Side-chain changes in a minibinder against a heavy-metal-associated domain protein

The target was a heavy-metal-associated domain-containing protein from Flavobacterium, possibly represented here by a single domain.

Target sequence: MKNLFLGMLLLVVTLSTQAQDKKNKNAKYTIAVNGNCEQCQRRIQKAAFSVDGVKMANWNIETHKLEVTINEEKTSVGEVKKTVAKVGHDAGEVRATKESYDNLHHCCQYVREEPIK

Starting sequence of the 75-residue minibinder: YRRLRRIVRRFLRRARRRRRRSFARYRERVEGLYMVYDPEKRELSIEYQRGNYRYNEEEDDFEEFIYMIWEQAQQ

In silico complex, binder last:
Amino acid sequence: MKNLFLGMLLLVVTLSTQAQDKKNKNAKYTIAVNGNCEQCQRRIQKAAFSVDGVKMANWNIETHKLEVTINEEKTSVGEVKKTVAKVGHDAGEVRATKESYDNLHHCCQYVREEPIK
Amino acid sequence: YRRLRRIVRRFLRRARRRRRRSFARYRERVEGLYMVYDPEKRELSIEYQRGNYRYNEEEDDFEEFIYMIWEQAQQ
């Protein structure tokens, strides 16, 4: 219940506002995103930030995990995944098209896990 | 936490003051915080420890923004 005391102090301020009927303005997700370099990091994070409602987007080059904080009133983790995939980077279950992947610079063309065969 | 908040708050105060005179982006580096203010969007972008964060003055809560950066830096 300690969070209730901190929330109560802030709630006194926010009770005078009408903006608090929302669900999760700071929803946190970890998304597996393929990539291999700092250019990938910049591209992935730029794509995520192009989605209105994304407050944080940190892709770790070593773990290939994209951590995001989003306002679920404005967007969803699915929108983030789709947007990242559009710039050539597989994001969770959302695969980049072959075309978008092929448009990456050679140094950014990470190994894709599942060529069917 | 308090030092992070102070640094960012001071930056925003300087950026808001500059906005009255110019719509050029204002950027500054302080103690590993890379801060860029976009006066057209009224938006602060911070890079810290390879993490990137975005704060919109009209939509976001400042204290929640600072806590988000601080919490991420603890990992």

The site on the target comprised a helix bearing Q45 and F49, a loop containing V51 and V54, and a strand running from K55 to N58, with K28, E67 and T69 on further strands. The binder's fourth strand paired with target K55 and A57 through backbone hydrogen bonds, while its second helix lay against the target's sheet.

All structures and binding outcomes were computational estimates, and none was measured. Each candidate was compared with the baseline, the best design up to that point, and every mutation was in the binder.

1. N52→S, in the fourth strand, was predicted to be neutral. Like asparagine, serine rested against target F49 and made backbone hydrogen bonds with A57 and N58, and it added a hydrogen bond to target Q45. Binder R50 and Y53 also gained contacts, but these brought no clear advantage, and N52 stayed.

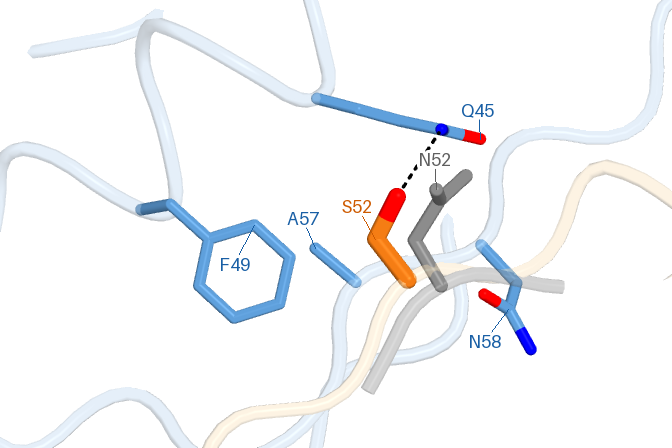
N52→S with target Q45, F49, A57 and N58, showing the old side chain in gray, the new one in orange and target residues in blue. Dashes in these pictures mark polar contacts in a single prediction; the discussion ignores those that don't recur across predictions.

2. M68→Y, in the second helix, was predicted to destabilize the complex. Methionine had lain against target K55 and T69, whereas the mutant could not be placed reliably on the target. A rigid aromatic ring may fit poorly where a flexible side chain had been accommodated.

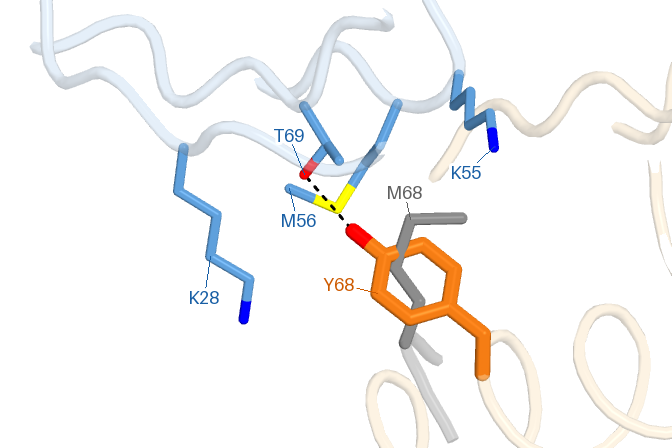
M68→Y with target K28, K55, M56 and T69.

3. With E31→G, predicted affinity was essentially unchanged. Neither residue at this loop position made a lasting contact with the target, so the lost charge had no evident role at the interface. The baseline was kept.

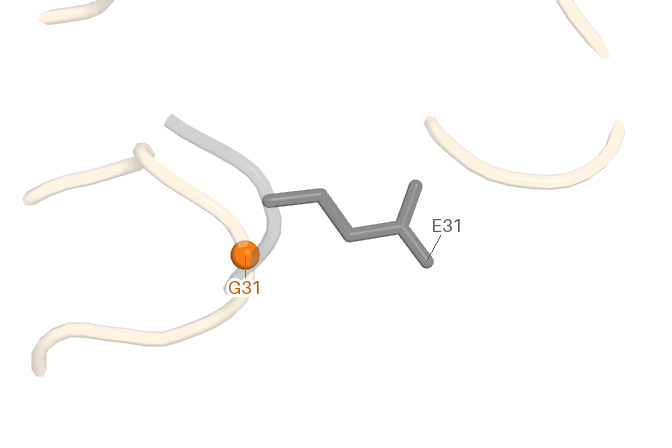
E31→G, with no target residue near enough to be drawn.

4. The pair R54→L and Q72→L was computed to be unfavorable. From the fourth strand, R54 had leaned on target F49 and hydrogen-bonded to the backbone of F49, V51 and V54. From the second helix, Q72 had touched target M56 and hydrogen-bonded to E67. Leucine side chains cannot form such bonds, and no dependable binding mode emerged, although the cost could not be divided between the mutations.

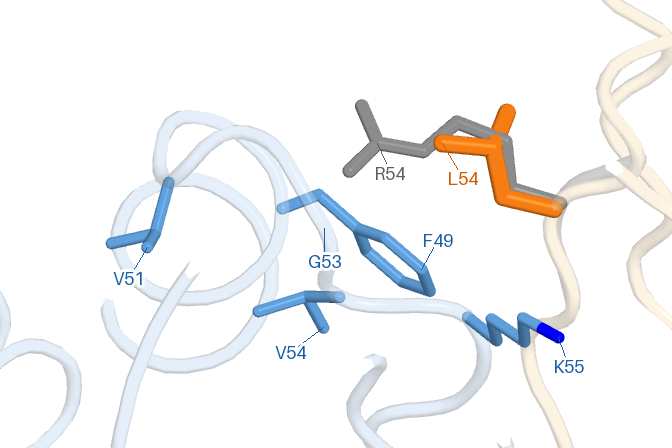
R54→L with target F49, V51, G53, V54 and K55.

5. Predicted affinity decreased with R54→Y alone, and the binder's placement became uncertain. Tyrosine could in principle cover target F49, but its hydroxyl cannot reproduce the spread of hydrogen bond donors that arginine offered to the target backbone. This suggested that packing was only part of the role of R54.

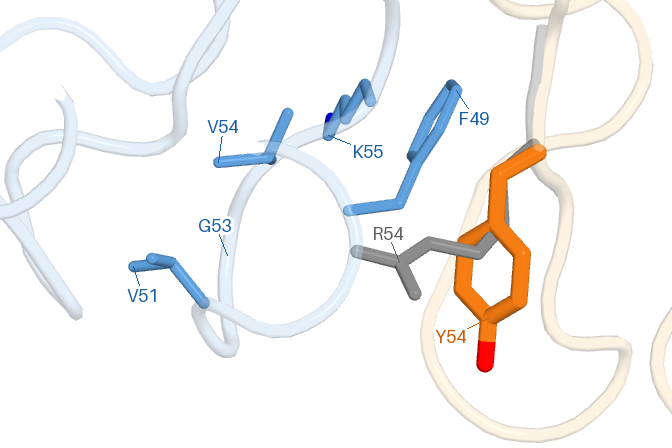
R54→Y with target F49, V51, G53, V54 and K55.

6. R54→D was predicted to be deleterious, leaving no well-defined complex. Aspartate is short and negatively charged, so it probably could neither reach nor complement the backbone carbonyl oxygens of target F49, V51 and V54.

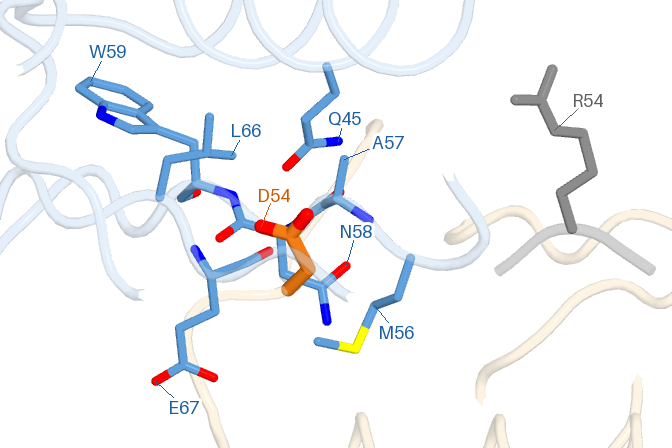
R54→D, superimposed on the baseline's pose, with target Q45, M56, A57, N58, W59, L66 and E67.

7. The loop mutation E59→Q had little effect on predicted affinity and was not retained. Glutamate had formed a salt bridge with target K74 while sitting near the like-charged target D52. Glutamine simply rested against K74, and the salt bridge from binder E71 to target K28 also disappeared. Relief of repulsion may have offset the lost attraction.

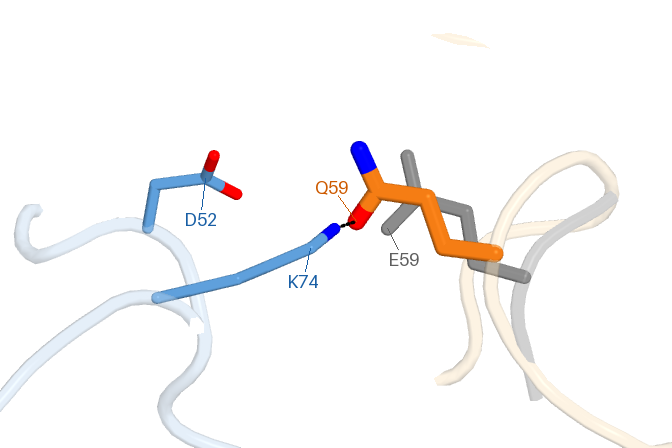
E59→Q with target D52 and K74.

8. Together, D60→E in a loop and E64→G in the second helix were computed to be neutral. The salt bridge from D60 to target K55 and the hydrogen bond from E64 to target N26 were lost without replacement. These polar contacts apparently contributed little, perhaps because water competes well for such groups. The baseline stood.

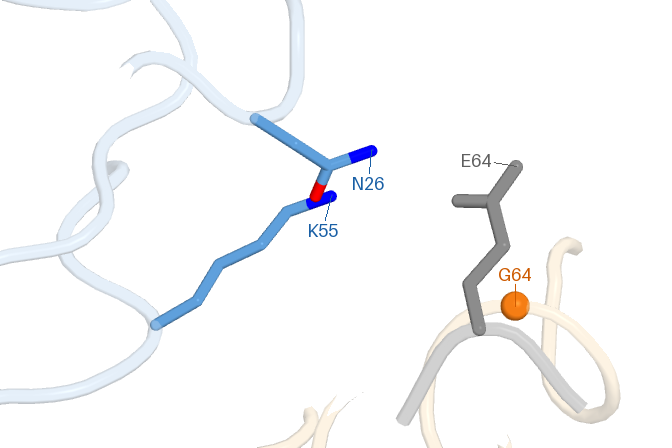
E64→G with target N26 and K55.

9. Combining R50→A with R54→E was predicted to destabilize the complex, and the binding geometry was unresolved. R50, in a loop, had only grazed target E38, Q41, Q45 and N58. Given candidates 5 and 6, the likelier cause was position 54, where glutamate would offer a negative charge to the target's carbonyl oxygens.

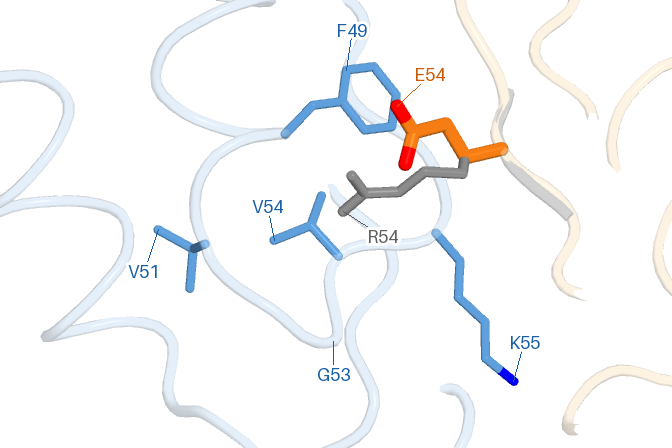
R54→E with target F49, V51, G53, V54 and K55.

10. R50→T with Y53→N lowered predicted affinity. Y53, in the fourth strand, had packed against target M56, and a small polar asparagine would be expected to cover that methionine poorly. With no trustworthy model of the complex and neither mutation tested alone, this explanation remained tentative.

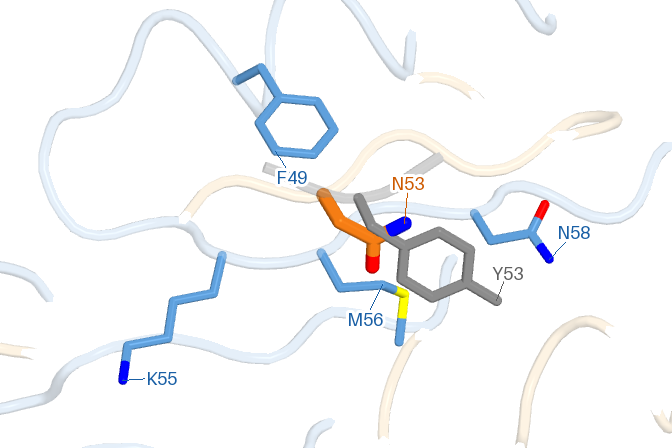
Y53→N with target F49, K55, M56 and N58.

11. A15→V in the first helix and Q74→R in the second were jointly predicted to be neutral. Neither position engaged the target steadily before or after. Elsewhere, binder E59 settled against target K74 and binder E43 approached the like-charged target D52. Neither mutation was kept.

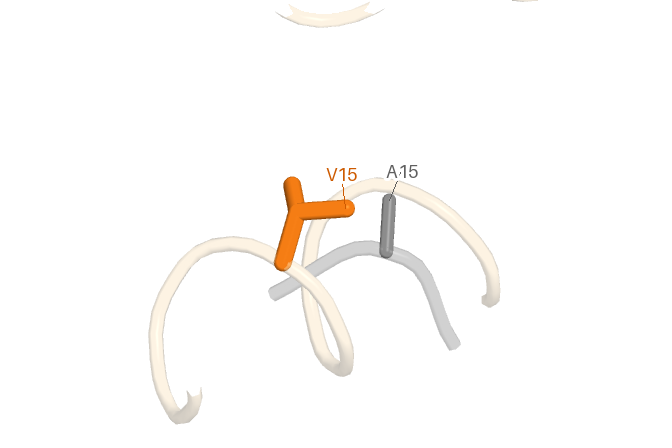
A15→V, with no target residue near enough to be drawn.

12. The candidate carrying Y53→F and R54→D was computed to be unfavorable and found no convincing position on the target. Phenylalanine preserves the ring available to pack against target M56, but aspartate at position 54 had already been deleterious alone. That mutation could account for the result, leaving the value of the Y53 hydroxyl unknown.

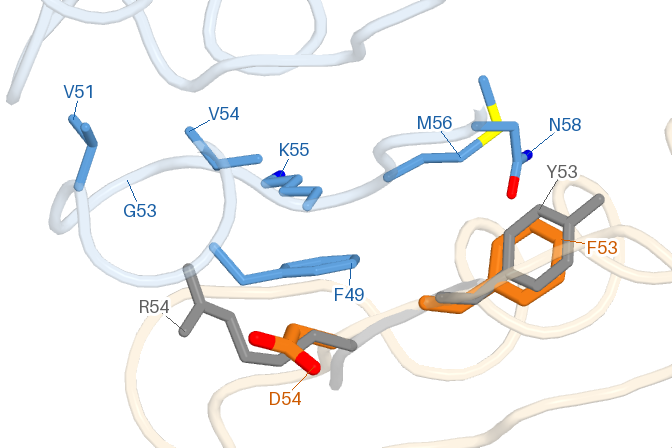
R54→D and Y53→F with target F49, V51, V54, K55, M56 and N58.

13. With R18→H and N52→L, predicted affinity increased greatly. Position 18, in the first helix, had no steady target contact with either side chain. L52 kept the backbone pairing with target A57, gave up the bond to N58, and packed against Q45 as well as F49. Binder R50 gained contacts with target Q41 and Q45, and binder R54 packed against target K55. Leucine suits an aromatic ring and the aliphatic part of a glutamine, and similar R50 contacts had not helped with serine in candidate 1. Better nonpolar packing was therefore a plausible cause, although N52→L was never isolated. Both mutations entered the baseline.

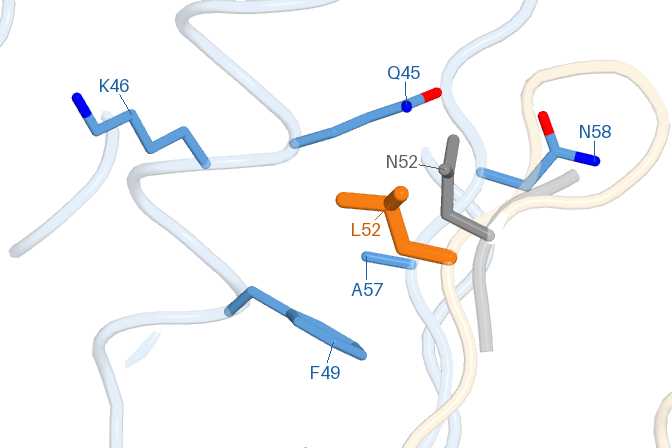
N52→L with target Q45, K46, F49, A57 and N58.

14. R50→G with Q72→G was predicted to be deleterious. In the new baseline, R50 lay against target E38 and Q41 and formed a salt bridge with E38. Glycine retained only the backbone hydrogen bond to target Q45. At position 72, the contacts with target M56 and E67 vanished. Either loss, or the added flexibility of glycine, could have been responsible.

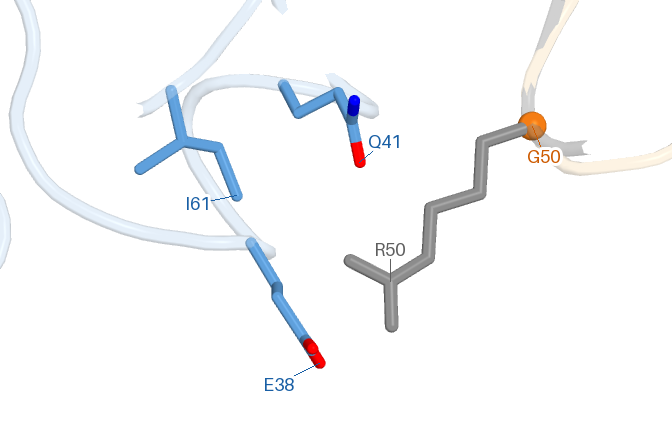
R50→G with target E38, Q41 and I61.

15. F23→R and G51→S together left predicted affinity about the same and were not adopted. Loop position 23 made no persistent target contact in either form. S51, in the fourth strand, touched and hydrogen-bonded to target N58, while binder Q72 lost its packing against target M56.

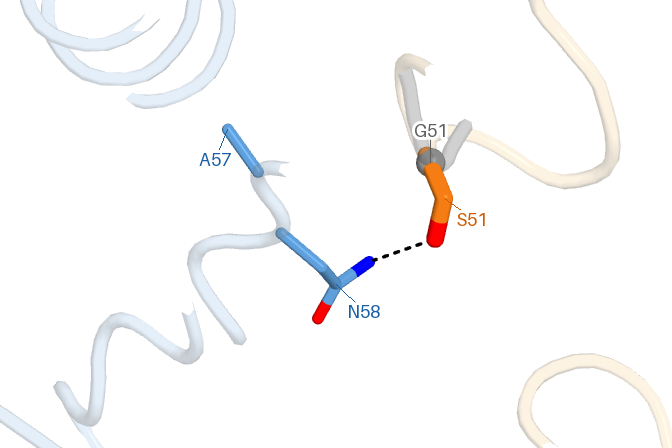
G51→S, from the double mutant, with target A57 and N58.

16. G51→S alone was computed to be neutral. The same exchange occurred, with serine engaging target N58 and binder Q72 releasing target M56, so gain and loss may have cancelled. The resemblance to candidate 15 also implied that F23→R had mattered little. G51 remained.

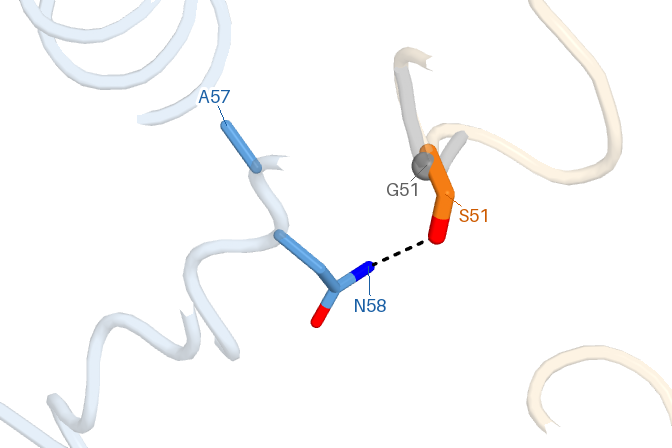
G51→S alone, with target A57 and N58.

17. Y1→M, at the N-terminus, was predicted to stabilize the complex by a large margin. Neither tyrosine nor methionine held a steady contact with the target, so the contacts did not explain the gain. The mutation was carried into the baseline.

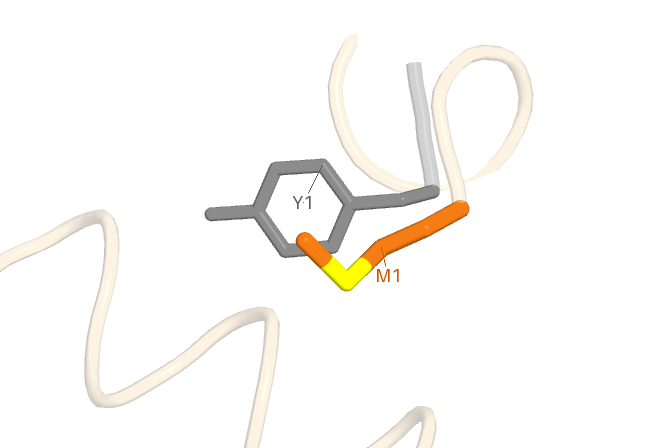
Y1→M, with no target residue near enough to be drawn.

18. Y53→L with R54→K was computed to be strongly unfavorable. Leucine still touched target M56, and lysine preserved the strand pairing and the packing against target F49 and K55. However, arginine had hydrogen-bonded to the backbone of target F49 and V54 in this baseline, whereas lysine reached only F49. In the second helix, binder M68 lost target T69 and binder Q72 lost target M56 and E67, while binder Q75 gained hydrogen bonds to target N58 and E67. Lysine's compact amino group probably could not bridge the backbone as arginine did, though the smaller side chain at position 53 may also have contributed.

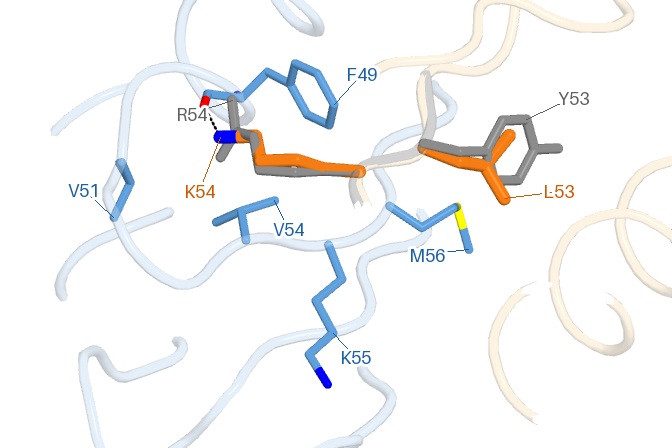
R54→K and Y53→L with target F49, V51, V54, K55 and M56.

The best design overall was candidate 17, which carried Y1→M, R18→H and N52→L and had far higher predicted affinity than the start. Its interface was modelled with confidence.

Final sequence: MRRLRRIVRRFLRRARRHRRRSFARYRERVEGLYMVYDPEKRELSIEYQRGLYRYNEEEDDFEEFIYMIWEQAQQ

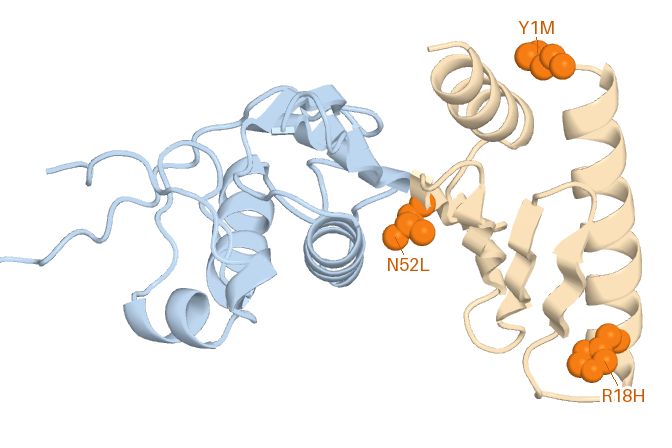
The final complex, with the target in pale blue, the binder in pale orange and the side chains changed from the start as orange spheres.

For this target, the predictions favored a binder strand paired with target K55 and A57, with binder positions 52 to 54 at the center of the interface. The best designs had a nonpolar leucine at position 52 against target Q45 and F49, and an aromatic tyrosine at position 53 over target M56, although neither choice was tested in isolation. The clearest preference was for arginine at position 54, which combined packing on target F49 with hydrogen bonds to the target backbone. Methionine was also favored over tyrosine at position 1, for no evident structural reason.

Around this strand, the favored design kept a flexible, nonpolar M68 against target K55, M56 and T69, a hydrogen-bonding Q72 beside target M56, N58 and E67, and a long R50 reaching target Q41. The acidic side chains at binder positions 59, 60 and 64 appeared more replaceable, and extra polar contacts from serine at 51 or 52 brought no predicted benefit. The predictions argued against replacing R54, placing tyrosine at position 68, or shortening R50 together with Y53 or Q72.